An arginine sits on a surface helix of 2-hydroxychromene-2-carboxylate isomerase from Betaproteobacteria, with small alanines and a leucine along the same face and an aspartate nearby. This patch is the target site for a helical minibinder of 76 residues. Every structure and every effect on binding described here is predicted by computation, and none is measured.

Target sequence: MSAPIDFYFDFASPYGYIAAQSIDELAARHGRAVNWHAIVLDANFQSLERIRIPNSVMRSEYILRDVQRLATYMDVPYKAPSSLGLHTDQAAKIFHALKDRDPALGRRFAQAVFRAYFVEDRNIAQDEVLQEIGRALGIEAEEWRALGHEGAARARLKAEIDLAEARGVFGSPFFIVEGERFWGNDRLPQLERWLAQGPY

Starting binder: MTLREALKKHHNVDLDKLSPAAQEFVRKAARENGLSGFDSEAEDGFVAYVDLALQKFNNGSPATARLVIEIYLRSR

Computed backbone of the complex, before any changes:
């Protein structure tokens, strides 16, 4: 019985979006399931990255170009969003609520949110945008109105973030399998070797 | 709302349909949190951590399931 891959992503992360286009197929080639986990990088454990970034303009310029280059290399559609630094906690809450009911529905919602942000340049912090996505997936308007305001939804997201932090997750995309951590798209070949040949 | 009711309503988990091992896992976690059983009132926070722990337990990761409960108990 093969352990699943835990895939951690923030909806605000273009690298998370790119990984989201390939991780299920990569895992399937090696008989592994993927558990998708939405996290929020502006939450408790991401404050350390803000502290350690000198020369942030220069780094931002590099990342903007690097994301486009990686998306092209991976044959993934990508358009740099006009709005950066969006709050993604509402999308993450809805994702976990849907995933807990139906993992396939959760994944369809996550892909639609990623597409809305990184292909269609839509503001995924707005409830109207998320509601349009939910409507297209068949979620009733009444159910939708309740999802973003439940204390249970907030608590559920917090539990995921706390567990991710306890497991040492500090970025997006992030992968854990059999306790081994892999951070970033550039580690996917190393992850694949781990799945194929075992620990090294 | 009781642990049973909240898991069913908010997380679509029916405690009575869980395996005996999963039920005992939840019963132990409830006792550690000061509840007398499934029909004791539970805070949303505890319910959410139990739900996450059960997902790990049911996917063959009982050590991770245990870790989830321990995080809640240490941080409440």
């Amino acid at each position: 019985m093969s352990a699943p891959i835990d895939f951690y992503f923030d909806f605000a992360s273009p690298y998370g979006y790119i990984a989201a286009q390939s991780i299920d197929e990569l895992a399937a080639r090696h008989g592994r399931a993927v558990n998708w986990h939405a996290i929020v990088l502006d939450a408790n454990f991401q404050s350390l990255e803000r502290i350690r970034i000198p020369n942030s303009v220069m780094r931002s310029e590099y990342i903007l170009r690097d994301v486009q280059r990686l998306a092209t290399y991976m044959d993934v559609p990508y358009k740099a969003p006009s709005s950066l630094g969006l709050h993604t906690d509402q999308a993450a809450k809805i994702f976990h609520a849907l995933k807990d009911r139906d993992p396939a529905l959760g994944r369809r919602f996550a892909q639609a949110v990623f597409r809305a942000y990184f292909v269609e340049d839509r503001n995924i912090a707005q409830d109207e945008v998320l509601q349009e996505i939910g409507r297209a997936l068949g979620i009733e308007a009444e159910e939708w109105r309740a999802l973003g305001h439940e204390g249970a939804a907030r608590a559920r997201l917090k539990a995921e973030i706390d567990l991710a932090e306890a497991r040492g997750v500090f970025g997006s995309p992030f992968f854990i399998v059999e306790g081994e951590r892999f951070w970033g798209n550039d580690r996917l070949p190393q992850l694949e070797r781990w799945l194929a040949q075992g620990p090294y | 709302m009781t642990l049973r009711e909240a898991l069913k309503k908010h997380h679509n988990v029916d405690l009575d349909k869980l395996s005996p091992a999963a039920q005992e896992f939840v019963r132990k976690a409830a006792r550690e949190n000061g509840l007398s059983g499934f029909d004791s009132e539970a805070e949303d926070g505890f319910v959410a951590y139990v739900d996450l722990a059960l997902q790990k337990f049911n996917n063959g990761s009982p050590a991770t399931a245990r870790l989830v409960i321990e995080i809640y108990l240490r941080s409440r």

The arginine is target R156, and the binder lays its third helix across it, with helices 1 and 4 also touching the site. Each variant is built on the best design so far, called the parent sequence, and compared with it.

The first variant combines H11R and D51A. Binder H11, in helix 1, rests against target R156, while D51, in helix 3, forms a salt bridge with R156 and sits near the like charge of target D100. When both changes are introduced into the parent sequence, predicted binding holds about steady, and the parent is kept. R11 pairs with D100 but lies against the positive R156, A51 has no lasting contact, and binder L52, Q55 and L67 pick up contacts. The gains and losses may roughly cancel.

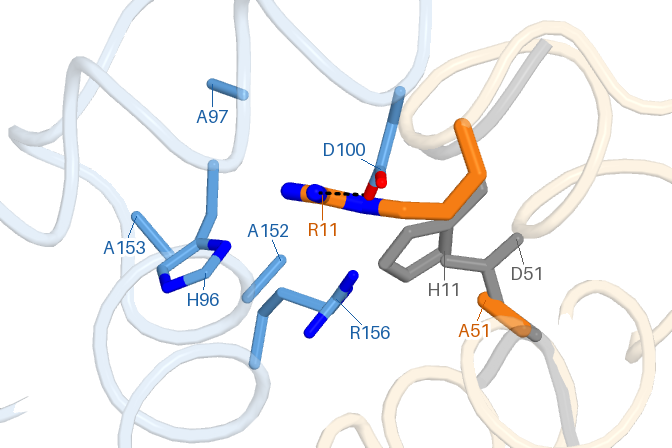
H11R and D51A near target D100 and R156, with old side chains in gray, new ones in orange and target residues in blue. Each close-up shows one of several predicted models, with close polar atoms joined by dashes; a bond that most other predictions lack is treated as absent in the text.

Q55E changes a helix 3 glutamine that hydrogen-bonds to target D100. The variant yields a gain in predicted affinity and becomes the parent sequence. E55 forms salt bridges with target K99 and R156. Glutamate keeps the reach of glutamine while adding a charge, and pairing with these basic residues apparently outweighs the closeness of target E160.

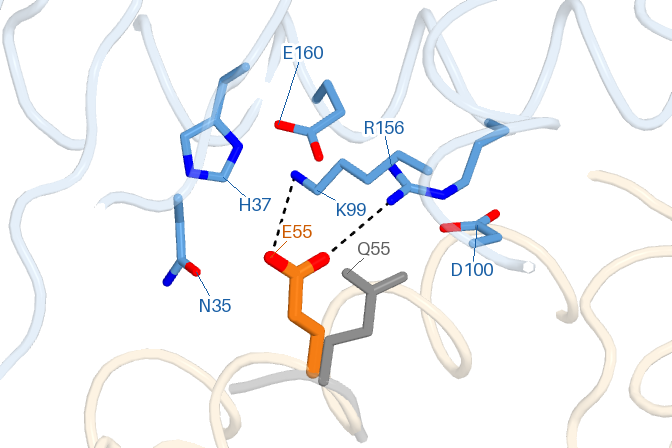
Q55E among target K99, D100, R156 and E160.

D44W replaces an aspartate early in helix 3 that lies against target G151 and A152 and hydrogen-bonds to the A152 backbone. The upshot is that this variant is predicted to bind far worse, so D44 stays. The binder can no longer be placed reliably. A bulky indole probably fits poorly so near the target's main chain, and it cannot accept a hydrogen bond as the carboxylate can.

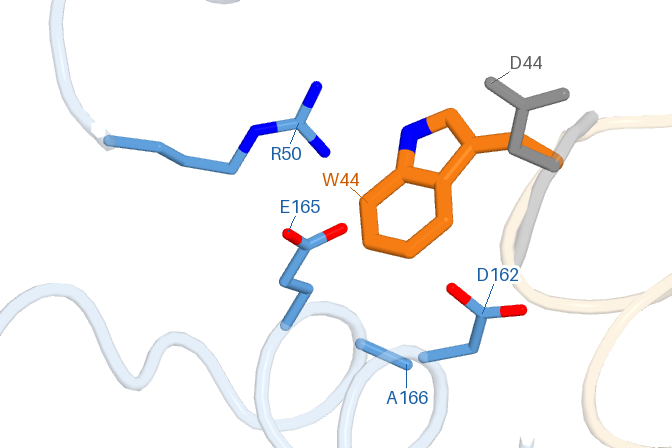
D44W, with the parent laid onto the variant's pose, near target R50, D162, E165 and A166.

L52P alters the middle of helix 3, where the leucine covers target A159, E160 and L163. According to the structural model, the change sharply decreases binding, and it is dropped. No dependable bound arrangement emerges. Proline lacks the backbone NH that a helix needs, so it likely distorts helix 3 as well as removing the leucine's packing.

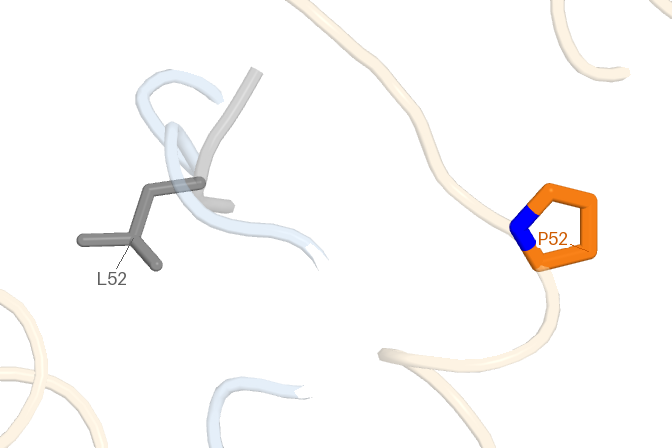
L52P, with the parent laid onto the variant's pose.

Y49L exchanges a helix 3 tyrosine that sits on target A159 and hydrogen-bonds to K158 and D162. When it enters the parent sequence, predicted binding declines steeply, and the tyrosine is retained. The variant's position on the target is uncertain. Leucine is hydrophobic, but it has neither the flat ring nor the hydroxyl, and either loss could matter.

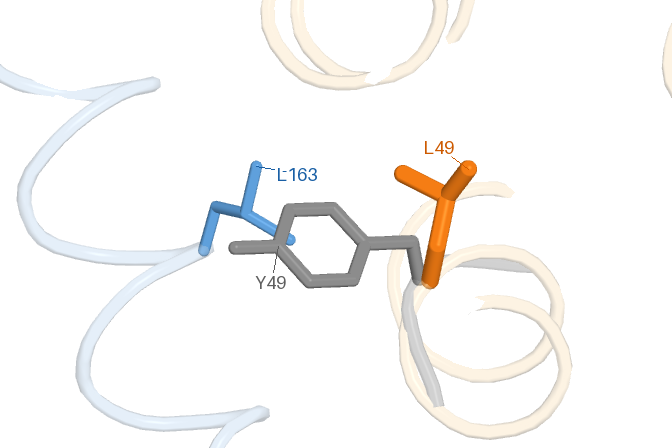
Y49L, with the parent superposed on the variant, beside target L163.

Y49E puts an acid in place of the same tyrosine, next to target K158, A159 and D162. The result is a large loss of predicted affinity, leaving the parent sequence as it is. The model gives no trustworthy complex. Glutamate could in principle pair with K158, but it would also approach the negative D162 and offer no ring to cover A159.

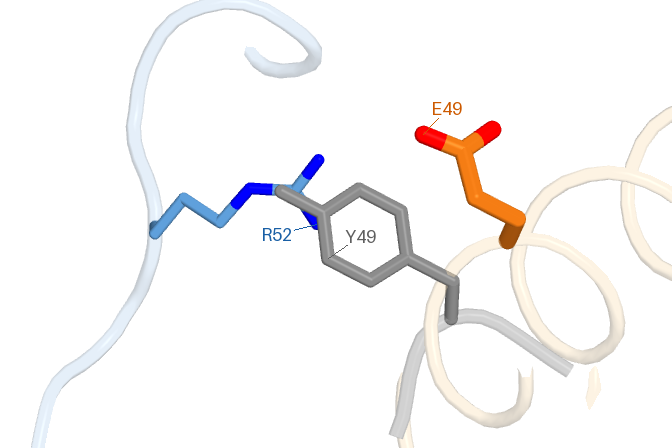
Y49E, with the parent superposed on the variant, beside target R52.

L52V and I71F come together. Binder L52 contacts target A159, E160 and L163, and I71, in helix 4, contacts L163 and A166. This variant is expected to bind worse and is set aside. V52 touches target R156, A159 and E160, and F71 touches D162 and A166, so neither reaches L163. Binder T64 also leaves L163 and E55 loses its bridge to R156, although N59 meets target P4. Uncovering L163 is a plausible cause, but the cost cannot be assigned to either change alone.

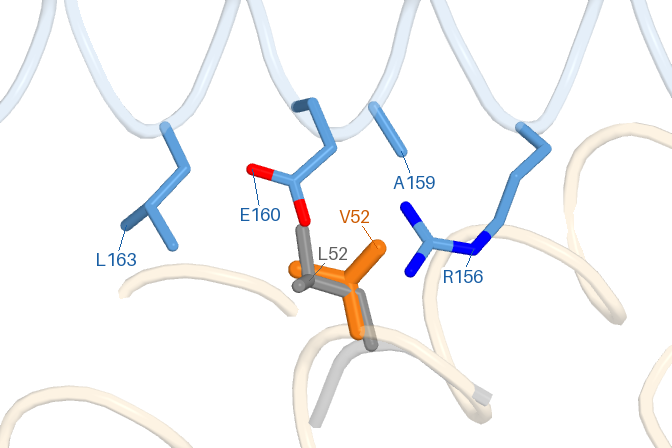
L52V with target R156, A159, E160 and L163.

Y49R places a positive charge where the binder's tyrosine links target K158 and D162 over A159. In the structural model, this greatly decreases binding, and the change is not kept. The binder finds no well-defined seat. Arginine might suit D162, but it would be near K158, and its flexible chain is probably a poor substitute for a rigid ring.

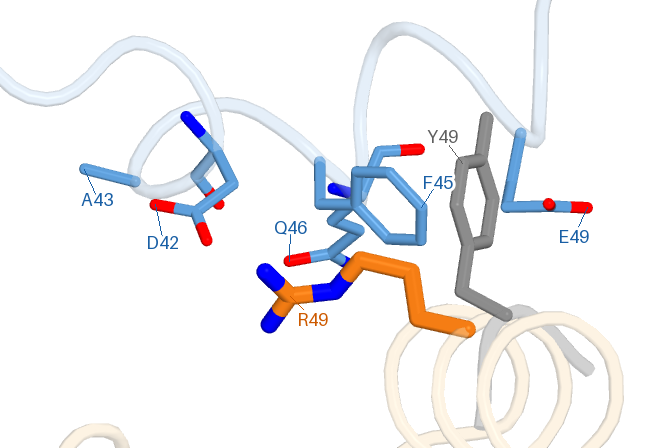
Y49R, with the parent laid onto the variant's pose, near target D42, F45, Q46 and E49.

Y49M gives the same position over target A159 a flexible, uncharged side chain. With this change in the parent sequence, predicted binding falls a long way, and Y49 again stays. The bound geometry is unresolved. Since hydrophobic, acidic and basic replacements all fare badly, the position seems to need tyrosine's combination of ring packing and hydrogen bonding.

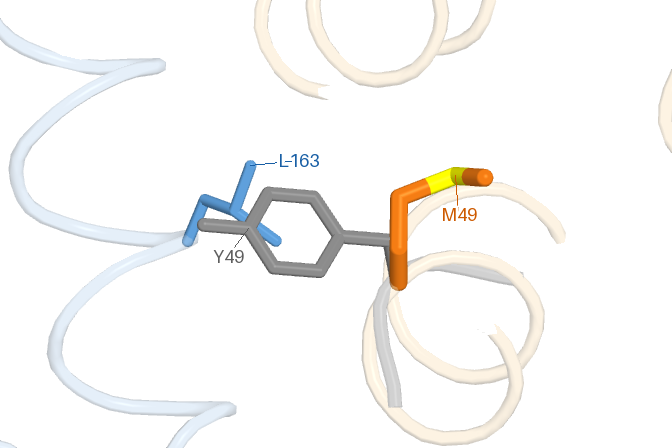
Y49M, with the parent superposed on the variant, beside target L163.

A48L enlarges a helix 3 alanine that lies against target A155 and R156. The variant shows a large loss of predicted affinity and is discarded. Its placement is too uncertain for contacts to be read. Alanine lets helices approach closely, and leucine probably needs more room than this gap offers.

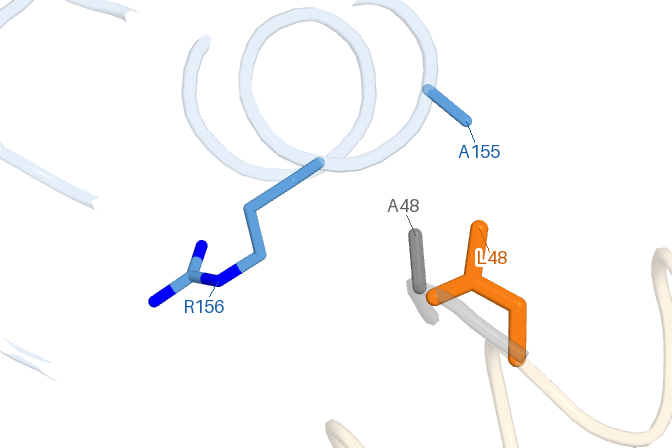
A48L with target A155 and R156.

G45N adds a side chain to a helix 3 glycine that only grazes target A155. This variant is predicted to bind far better, and it becomes the parent sequence. N45 still just brushes A155, so local contacts do not explain the gain. Elsewhere, binder N12 now rests on target R101 and hydrogen-bonds to its backbone, and binder N59 touches target P4. Replacing a flexible glycine may steady the helix or adjust how the binder sits.

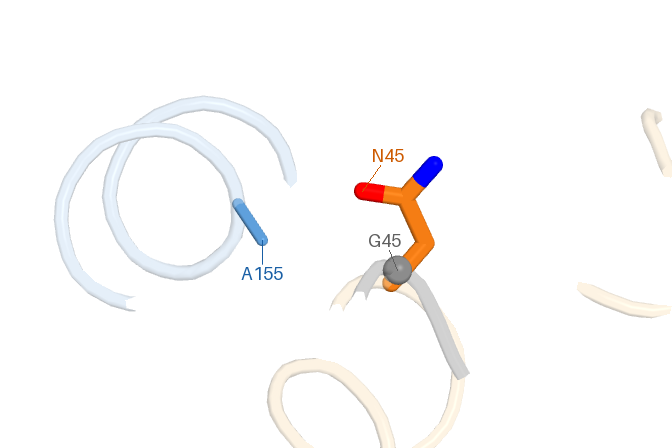
G45N beside target A155.

K56H changes a helix 3 lysine that forms a salt bridge with target D6, hydrogen-bonds to H37 and lies on L163, close to the like charge of R167. According to the model, it strongly decreases binding, and the parent sequence stands. H56 keeps only the L163 contact, while binder H10 comes away from target A152 and H11 from D100 and R156. The shorter, mostly neutral histidine gives up the lysine's polar contacts and, in this sequence, may also shift helix 1 off the target.

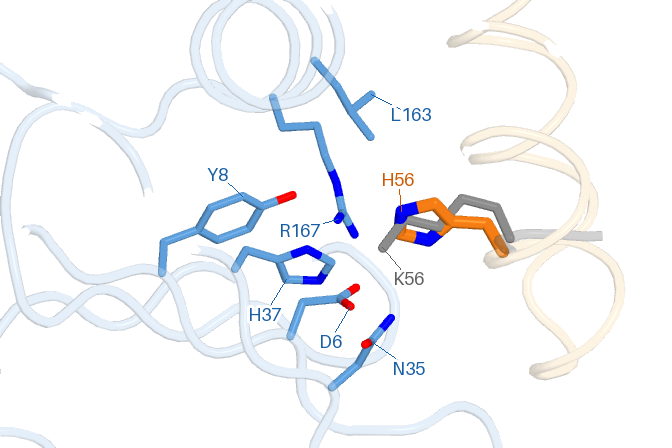
K56H among target D6, H37, L163 and R167.

S61D alters a serine in the loop between binder helices 3 and 4 that has no persistent target contact. When it is introduced, predicted binding declines sharply, so S61 remains. The model cannot settle on a complex, and the contacts offer no explanation. One possibility is that serine helps shape the turn that positions helix 4.

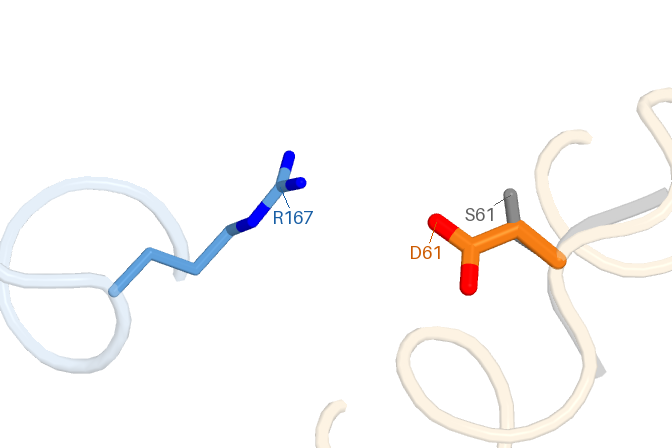
S61D near target R167.

E55T replaces the binder glutamate that bridges target K99 and R156 while lying near the acidic D100 and E160. The outcome is a large drop in predicted affinity, and the change is not carried forward. No reliable binding mode is found. Threonine is uncharged and probably too short to reach these partners, and its branched side chain is less suited to a helix.

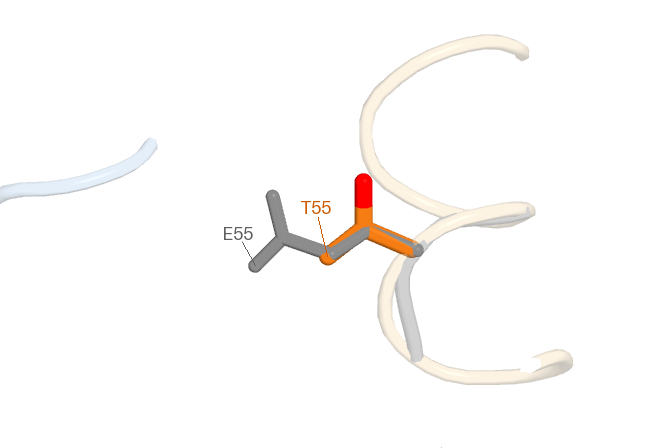
E55T, with the parent laid onto the variant's pose.

E55H puts an imidazole in place of the same glutamate between target K99 and R156. This variant is computed to bind far worse, and E55 is kept. H55 hydrogen-bonds to target D100 but makes no salt bridge. Binder N12 also loses its bond to the target R101 backbone, and N59 leaves P4. As with the original glutamine, a hydrogen bond to D100 appears to be worth less than charge pairing.

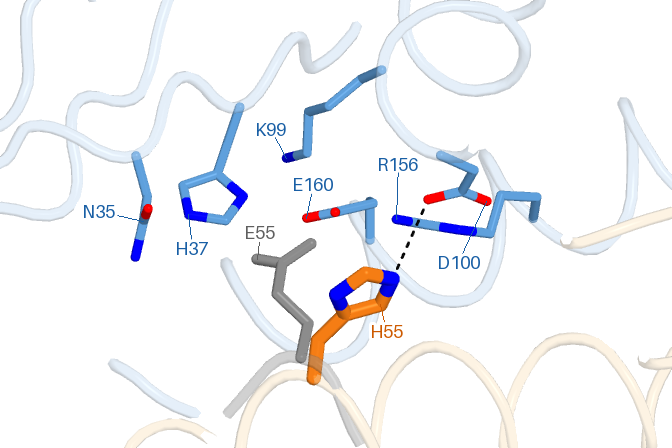
E55H among target K99, D100, R156 and E160.

K28E and K56H are made together. Binder K28, in helix 2, has no regular contact with the target, while K56 engages target D6, H37 and L163 near R167. According to the structural model, the pair greatly increases binding, and both changes pass into the parent sequence. E28 makes no lasting contact either, and H56 again touches only L163. Binder D51 and L52 now press against target R156 and E55 hydrogen-bonds to target N35, while N12 loses its bond to the R101 backbone.

K56H alone fares badly on the same parent, so K28E makes the difference when H56 is present, although its effect alone is untested. Direct contacts do not explain this. The charge reversal may act through the binder's own fold or its overall charge, and this time H10 and H11 stay on the target.

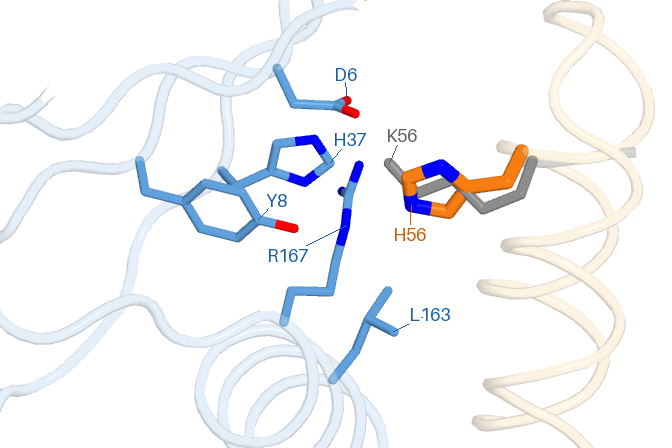
K56H in the paired variant, with target D6, Y8, H37, L163 and R167.

T64A trims a helix 4 threonine that leans on target L163 and R167. Once it is introduced into the parent sequence, predicted binding declines greatly, and T64 is retained. A64 only skims those residues. Binder L67 gains a contact with target A166, but H10 loses A152 and H11 loses D100 and R156. The threonine's bulk may hold the binder at an angle that lets helix 1 reach the other end of the site.

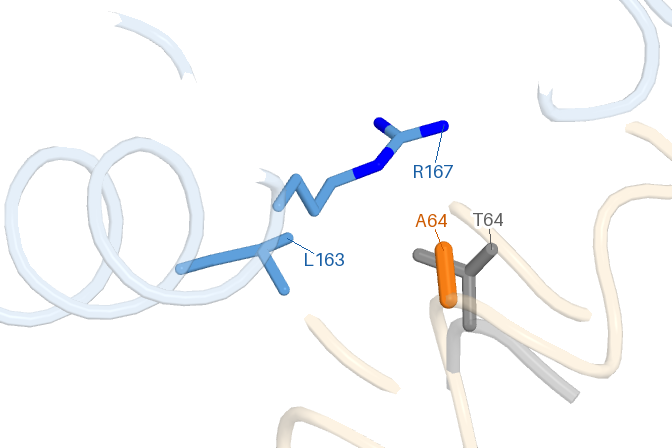
T64A with target L163 and R167.

The best design overall carries K28E, G45N, Q55E and K56H. It is predicted to bind far better than the starting binder, and its interface is modelled with confidence.

Final binder: MTLREALKKHHNVDLDKLSPAAQEFVREAARENGLSGFDSEAEDNFVAYVDLALEHFNNGSPATARLVIEIYLRSR

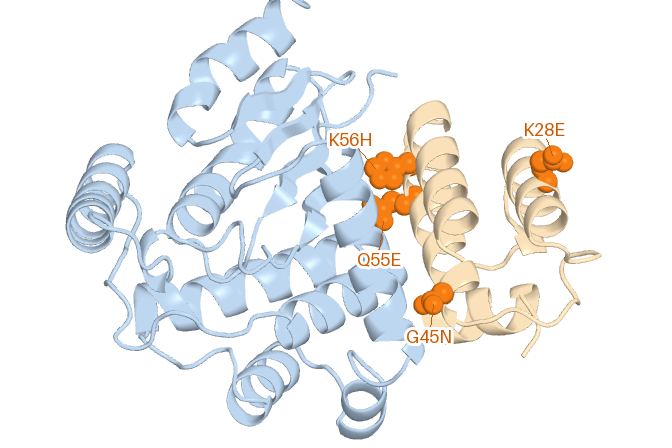
The whole final complex, with the target in pale blue, the binder in pale orange and the side chains that differ from the start as orange spheres.

Against this target, the predictions favor a binder whose third helix carries the interface. They prefer aspartate at 44 against the target A152 backbone, a small residue at 48 opposite A155 and R156, tyrosine at 49 to cover A159 and bond to K158 and D162, and leucine at 52 to reach L163. Glutamate at 55 pairs with target K99 and R156, whereas the bridge from binder D51 appears dispensable when H11R accompanies its removal. Target L163 is best kept covered, with T64 and its hydrophobic helix 4 neighbors L67, V68 and I71 gathered around it.

The predictions also favor asparagine over glycine at binder position 45, and histidine at 56 only alongside glutamate at 28. They argue against extra bulk at 44 or 48, proline at 52, L52V combined with I71F, aspartate at 61, alanine at 64, and giving up either the tyrosine at 49 or the negative charge at 55.